Biochemist: The target is the Sensor_kinase_SpoOB-type, alpha-helical domain, from Alicyclobacillus; the sequence may be only one domain of the protein.
Target sequence: MQDKLSWFRGHRHEVLNKLQLIRAYMQMNRLESALEHIDQLSIWLRSLSELQNSQIPDPVIEVFAECSYLQCEFISQINEVTHLFGLDTLICTLIELNNFANQYLHKPLTIKTKKSLDTLQLFFILPMKLQYEYLEWIKEMEIKLSKLMQPLFHVQFE
Starting binder, a 92-residue minibinder: MSEEEEEEEELEEAEAEVEEAAEEAEEEDDDDDDDDKEIYKEFIDVMKMLIKIGDKPDILKALLSYYRFFMNDDKEIKKFSKDFKEEEKEKN

Predicted complex (target, then binder):
């Protein structure tokens, strides 16, 4: 119960921050940037609606609600989830990826979600053009994430 | 009816819903949580600006739908927060 209040307040702060950024772009007559961020907000909020309709555990959904730089896309239906991995490790991984997207990409990451056999798999999609500028950071990120012993995530390039 | 006429009708419906939401937000001016008012105001402002652009009816409808969902969850969170604070007072 208290945890629900904490994540909801964090979620509200993220939504407010995004709305204030959009308004600032509109006030500066930077319409194209405002529309880009409106689109990003819409995608993020739709991903949360899809997560709420999934069988993904609530603590993971709550992290996505506070991580506005993570946009979930479902490759397959998540109707049943078996508990095969540590939720703490997954949560820490998602927070680290959100921070990376915020601090280094300055753009949301798409996370494609797939259930394979008994595992939930997450595919973190990186843009190919941005790879050259951030190769060293990506390598350090991959090493860090592998140390979290999360066999559920993959780096994928588009 | 053509696809263009359907989009114009959807936009007009969304505009009417945004105006209704703006009137409802002003009528709820007696609550004591300024952070709640700021979020509702920002939503309304962004949706009104998107209406002026007239270019993204699907996004406008998605934002309006989320605004309605957000208000409903907020009412339930407020009820829960009130009960929680009462329980803490009883413990003290």
């Amino acid at each position: 119960m208290q945890d629900k209040l904490s994540w909801f307040r964090g979620h509200r702060h993220e939504v407010l921050n995004k709305l204030q950024l959009i308004r600032a772009y509109m006030q500066m007559n930077r319409l194209e940037s405002a529309l880009e961020h409106i689109d990003q907000l819409s995608i993020w909020l739709r991903s949360l609606s899809e997560l709420q309709n999934s069988q993904i555990p609530d603590p993971v959904i709550e992290v996505f609600a506070e991580c506005s730089y993570l946009q979930c896309e479902f490759i397959s239906q998540i109707n049943e989830v078996t508990h095969l991995f540590g939720l703490d490790t997954l949560i820490c991984t998602l927070i680290e990826l959100n921070n990376f997207a915020n601090q280094y990409l300055h753009k949301p990451l798409t996370i494609k979600t797939k259930k394979s056999l008994d595992t939930l798999q997450l595919f973190f999609i990186l843009p190919m053009k941005l790879q050259y500028e951030y190769l060293e950071w990506i390598k350090e990120m991959e090493i860090k994430l592998s140390k979290l012993m999360q066999p559920l995530f993959h780096v994928q390039f588009e | 009816m053509s696809e263009e006429e359907e989009e114009e009708e959807e936009l007009e419906e969304a505009e009417a819903e945004v105006e209704e939401a703006a009137e409802e937000a002003e009528e709820e001016d007696d609550d004591d949580d300024d952070d709640d008012k700021e979020i509702y105001k920002e939503f309304i402002d962004v949706m009104k600006m998107l209406i002026k652009i007239g270019d993204k009816p699907d996004i406008l409808k998605a934002l309006l739908s989320y605004y309605r969902f957000f208000m409903n969850d907020d009412k339930e969170i407020k009820k829960f927060s009130k009960d929680f604070k009462e329980e803490e007072k009883e413990k003290n």
The structures here are computed models, and the outcomes come from predicted interface scores, not from measured affinities. The first step is F84L, on the binder's helix 3, where Phe84 only grazes the target's Gln2. Claim: the F84L variant and the reference bind the target about equally. True or false?

Structural biologist: True, the two are predicted to bind about equally, so the reference stays as it is. Leu84 has no steady contact with the target. A side chain that does so little at the interface probably has little binding to lose.

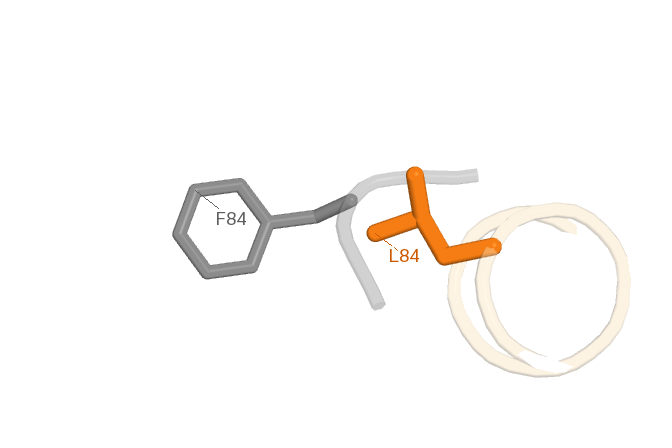
Close-up of the F84L edit, with the old side chain in gray, the new one in orange and the target's residues in blue; no target residue is close enough to be drawn. The close-ups each come from a single predicted structure, whose polar contacts are dashed; a bond that most other predictions lack is treated as absent in the text.

Biochemist: Next is I59K, also on helix 3. Ile59 of the binder packs against the target's Ile38 and Asp39. Any binding penalty from I59K?

Structural biologist: None; the prediction is a bonus, and Lys59 is carried forward in the reference. The lysine still packs against the target's Asp39 and now forms a salt bridge with it. The likely reason is charge: a positive side chain suits an acidic neighbor better than a greasy one does.

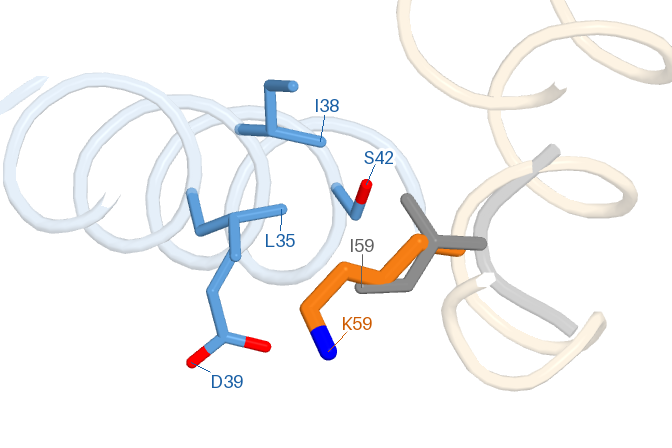
Close-up of the I59K edit, with the target's Leu35, Ile38, Asp39 and Ser42.

Biochemist: Further along helix 3, Ile77 of the binder packs on the target's Phe8. What happens to binding if we go with I77V?

Structural biologist: Nothing much; it is predicted to be roughly unchanged, and the reference keeps Ile77. Val77 packs on the target's Leu5 instead of Phe8. Both side chains are greasy and similar in size, which probably explains why the swap is tolerated.

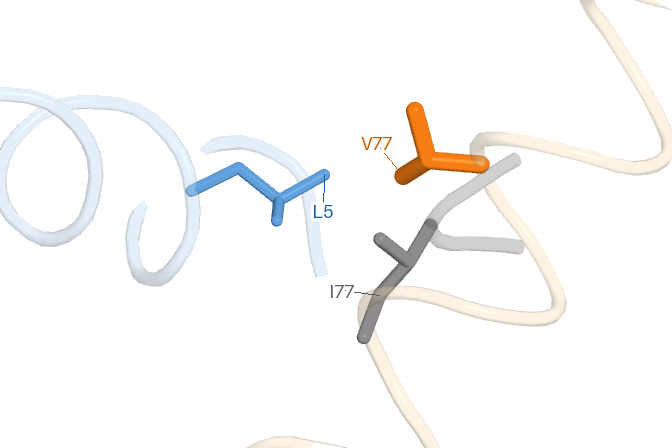
Close-up of the I77V edit, with the target's Leu5.

Biochemist: Now helix 2, where the binder's Asp36 makes a salt bridge with the target's Arg12. Suppose D36E were present. Would this binder become a poorer binder of the target?

Structural biologist: No, the prediction is about as good as before, and Asp36 stays. Glu36 packs on Arg12, although the model no longer shows a clear salt bridge. The negative charge remains beside a positive residue, which may be enough to hold binding level.

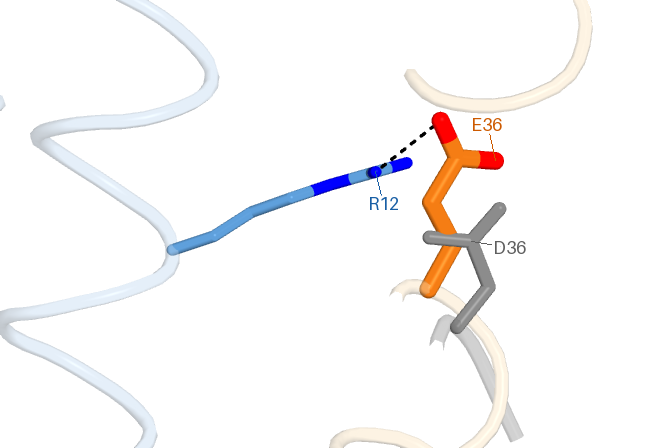
Close-up of the D36E edit, with the target's Arg12.

Biochemist: Also on helix 2, Glu42 of the binder packs on the target's Leu19 and forms a salt bridge with its Arg23. The edit is E42D. Claim: this variant and the reference bind about equally. True or false?

Structural biologist: True, about equally, by prediction, so Glu42 remains. Asp42 keeps both the packing on Leu19 and the salt bridge with Arg23. Elsewhere, the binder's Lys59 loses its salt bridge with Asp39 in this model, and Glu38 its packing on Leu16. Keeping the acid opposite Arg23 is the plausible reason the edit does no net harm.

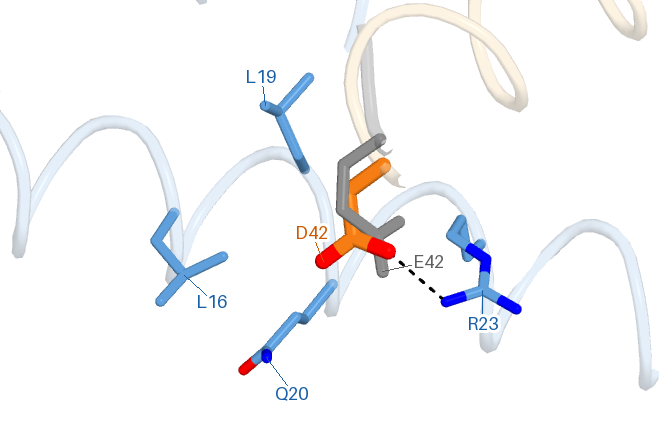
Close-up of the E42D edit, with the target's Leu16, Leu19, Gln20 and Arg23.

Biochemist: Next door on helix 2, the binder's Phe43 sits among the target's Val15, Leu19 and Leu45. Any binding penalty from F43Y?

Structural biologist: Yes, a penalty is predicted, and the reference keeps Phe43. Of those three contacts, Tyr43 retains only the packing on Leu19. The two rings are alike except for tyrosine's polar hydroxyl, which is probably a poor match for such greasy surroundings.

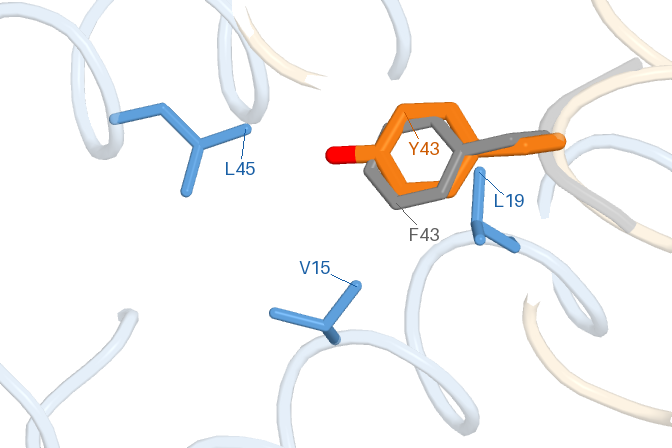
Close-up of the F43Y edit, with the target's Val15, Leu19 and Leu45.

Biochemist: Back to position 84 on helix 3. In the current reference, Phe84 has no steady contact with the target. What happens to binding if we go with F84Y?

Structural biologist: It is expected to stay about the same, so Phe84 stays too. Tyr84 finds no steady contact either. As with leucine here, the side chain seems too loosely engaged to matter much.

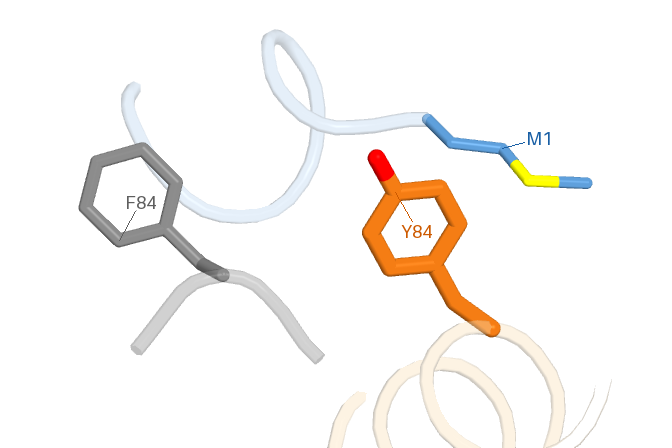
Close-up of the F84Y edit, with the target's Met1.

Biochemist: Position 42 on helix 2 again, with Glu42 packing on the target's Leu19 and bridging to Arg23. Suppose E42F were present. Would this binder become a poorer binder of the target?

Structural biologist: Yes, a poorer one, according to the prediction, and Glu42 is kept. The model cannot place Phe42 reliably, so its new contacts can't be read. What is certain is that phenylalanine has no charge to offer Arg23. Aspartate, which does, holds binding level at this position.

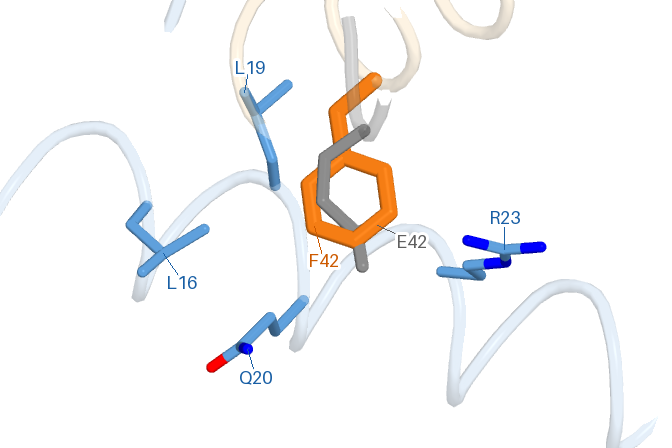
Close-up of the E42F edit, with the target's Leu16, Leu19, Gln20 and Arg23.

Biochemist: Near the end of helix 3, Lys91 has no steady contact with the target. Claim: the K91R variant and the reference bind about equally. True or false?

Structural biologist: True, with the two predicted to be about level; Lys91 stays. Arg91 makes no steady contact either, and the positive charge is preserved. The model does lose the salt bridge between the binder's Asp45 and the target's Arg23, but the predicted outcome doesn't move with it.

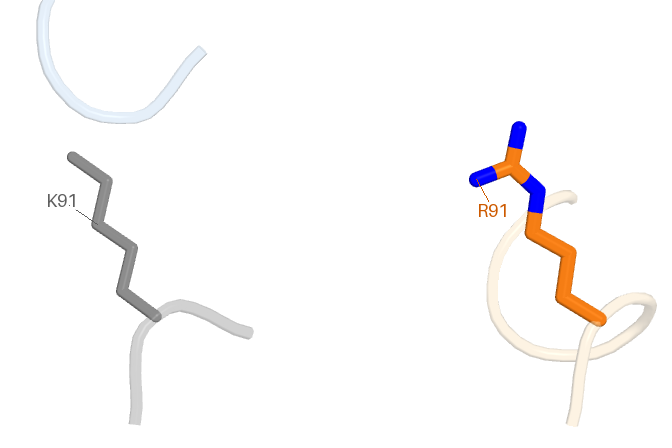
Close-up of the K91R edit; no target residue is close enough to be drawn.

Biochemist: Position 84 once more, where Phe84 still has no steady contact. Any binding penalty from F84V?

Structural biologist: None, and no bonus either, as far as the prediction goes. The reference keeps Phe84. Val84 makes no steady contact, so leucine, tyrosine and valine all tell the same story: this position looks permissive.

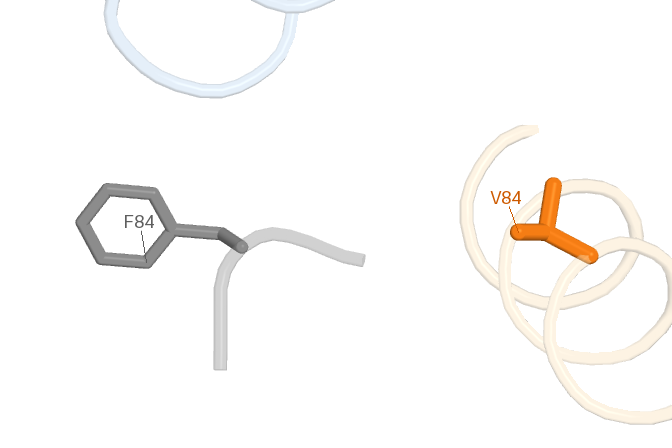
Close-up of the F84V edit; no target residue is close enough to be drawn.

Biochemist: On helix 2, the binder's Ile53 packs on the target's Leu35. What happens to binding if we go with I53L?

Structural biologist: Hardly anything, in the prediction, and Ile53 stays. Leu53 packs on both Leu31 and Leu35 of the target. One greasy side chain replaces another of the same size, so a near-even result is unsurprising.

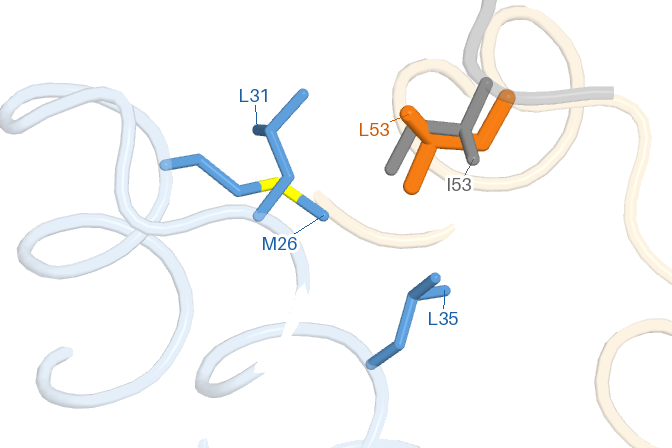
Close-up of the I53L edit, with the target's Met26, Leu31 and Leu35.

Biochemist: Glu87, on helix 3, has no steady contact with the target. Suppose E87F were present. Would this binder become a poorer binder of the target?

Structural biologist: Yes, a poorer one is predicted, so Glu87 stays. Phe87 gains no steady contact, yet the whole pose shifts and the binder's Ile39 loses its packing on the target's Val15. The contacts don't really explain the size of the effect.

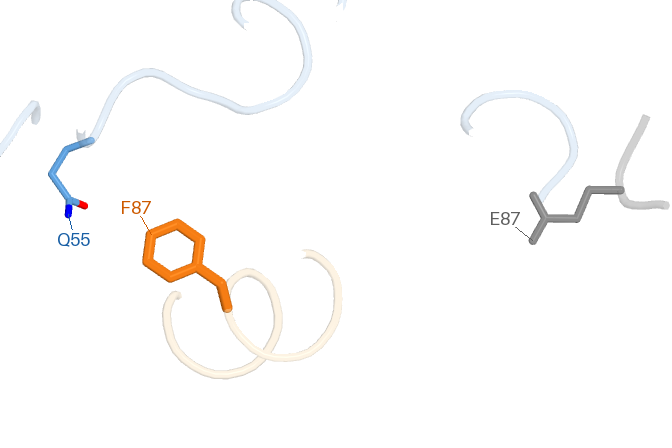
Close-up of the E87F edit, with the target's Gln55.

Biochemist: In the middle of helix 3, the binder's Tyr66 packs on the target's His11 and Leu45 and hydrogen-bonds to His11. The edit is Y66A. Claim: this variant and the reference bind about equally. True or false?

Structural biologist: False; the variant is predicted to bind better, and Ala66 joins Lys59 in the reference. Ala66 packs on the target's Ser42, and the pose shifts. The binder's Phe43 gains Leu41, Val46 gains Met26 and Lys56 gains Leu35, while Glu38 loses its hydrogen bond to Gln20. Perhaps the small side chain lets the helices settle better, though the contacts alone don't prove it.

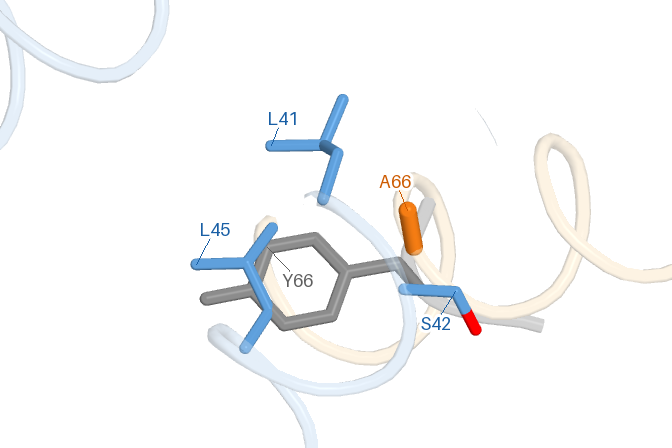
Close-up of the Y66A edit, with the target's Leu41, Ser42 and Leu45.

Biochemist: On helix 2, Leu50 of the binder lies lightly against the target's Met26, Leu35 and Ile38. Any binding penalty from L50F?

Structural biologist: Yes, a penalty is predicted, and Leu50 stays. Phe50 actually packs more firmly on those same three residues. However, the binder's Val46 loses Met26 and its Phe84 loses Leu5. The bulkier ring may be buying its own contacts at its neighbors' expense.

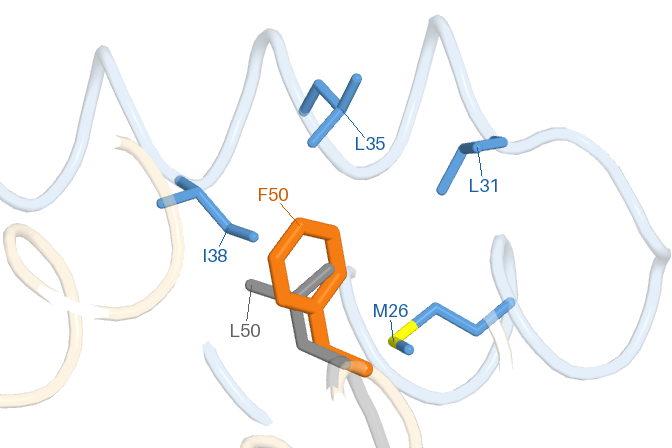
Close-up of the L50F edit, with the target's Met26, Leu31, Leu35 and Ile38.

Biochemist: Asp33 sits in the loop before helix 2, with no steady contact to the target. What happens to binding if we go with D33E?

Structural biologist: Binding is predicted to stay roughly where it was, and Asp33 stays. Glu33 has no steady contact either. The charge is the same and only the length differs, so little changes.

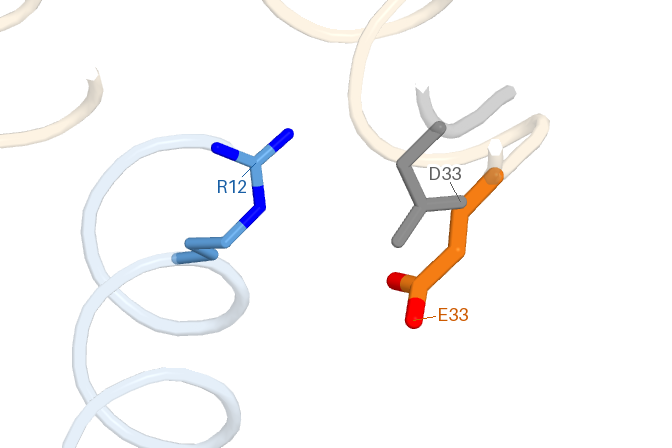
Close-up of the D33E edit, with the target's Arg12.

Biochemist: Glu38, on helix 2, packs on the target's Leu16. Suppose E38D were present. Would this binder become a poorer binder of the target?

Structural biologist: No, about as good as before, by prediction; Glu38 is kept. The shorter Asp38 only skims Leu16, and the binder's Lys78 comes near the target's Arg12, a pairing of like charges. Neither change seems to count for much.

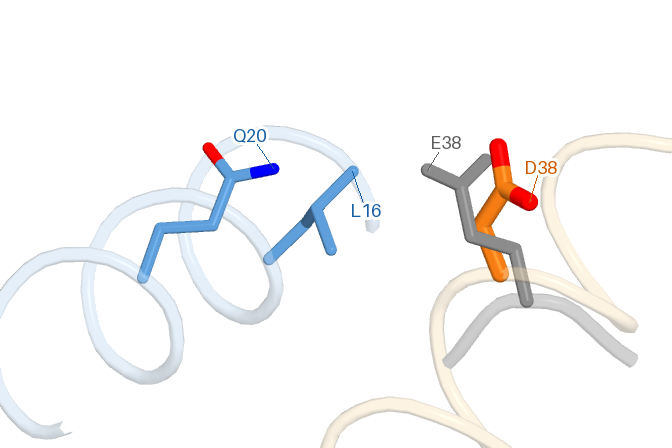
Close-up of the E38D edit, with the target's Leu16 and Gln20.

Biochemist: On helix 3, the binder's Asp74 lightly touches the target's Phe8 and Arg12. The edit is D74A. Claim: this variant and the reference bind about equally. True or false?

Structural biologist: False; the variant is predicted to bind better, and Ala74 enters the reference. Ala74 packs on Phe8. Nearby, the binder's Phe70 and Asp73 also pack on Phe8, and Asp73 hydrogen-bonds to the target's Gln52. Trading a charged side chain for a small nonpolar one probably suits the aromatic Phe8.

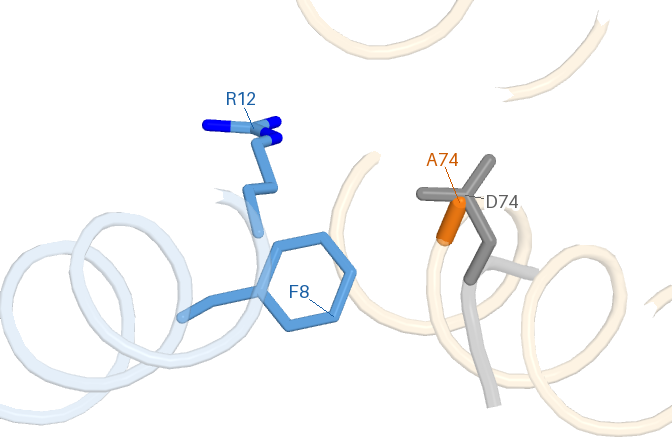
Close-up of the D74A edit, with the target's Phe8 and Arg12.

Biochemist: So which design comes out on top, and how does it compare with the start?

Structural biologist: The one carrying I59K/Y66A/D74A, and it is predicted to bind far better than the starting binder.
Best design: MSEEEEEEEELEEAEAEVEEAAEEAEEEDDDDDDDDKEIYKEFIDVMKMLIKIGDKPDKLKALLSAYRFFMNDAKEIKKFSKDFKEEEKEKN

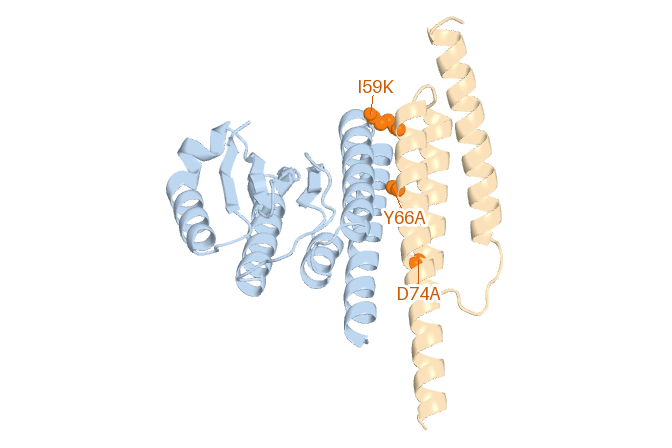
The whole final complex, with the target in pale blue, the binder in pale orange and the side chains that differ from the start as orange spheres.

Biochemist: What does this target want from a binder, then?

Structural biologist: The predictions favor matched charges around a greasy core. On the binder, Asp33 and Asp36 face the target's Arg12, Glu42 and Asp45 face Arg23, and Lys59 faces Asp39. At 33, 36 and 42, aspartate and glutamate look interchangeable, but phenylalanine at 42 is disfavored.

The core wants nonpolar side chains. Phe43 packs on the target's Val15, Leu19 and Leu41, and tyrosine is a poor substitute there. Leu50 is preferred over phenylalanine, whereas 53 and 77 accept a similar aliphatic residue. Phe70 packs on Phe8, His11, Arg12 and Val15, though no edit tests it.

Small side chains are favored at 66, beside the target's Ser42, and at 74, beside Phe8. Alanine is the only replacement tried at either, so other small residues remain open questions.

Biochemist: And what should be avoided?

Structural biologist: Extra bulk or aromatic surface for its own sake. More contact at 50 comes with weaker predicted binding, and phenylalanine at 87 is disfavored even without touching the target, for reasons the contacts leave unclear. Changes at 84 and the conservative swap at 91 do little, so the predictions favor spending effort on the positions that face the target's charges and its greasy core.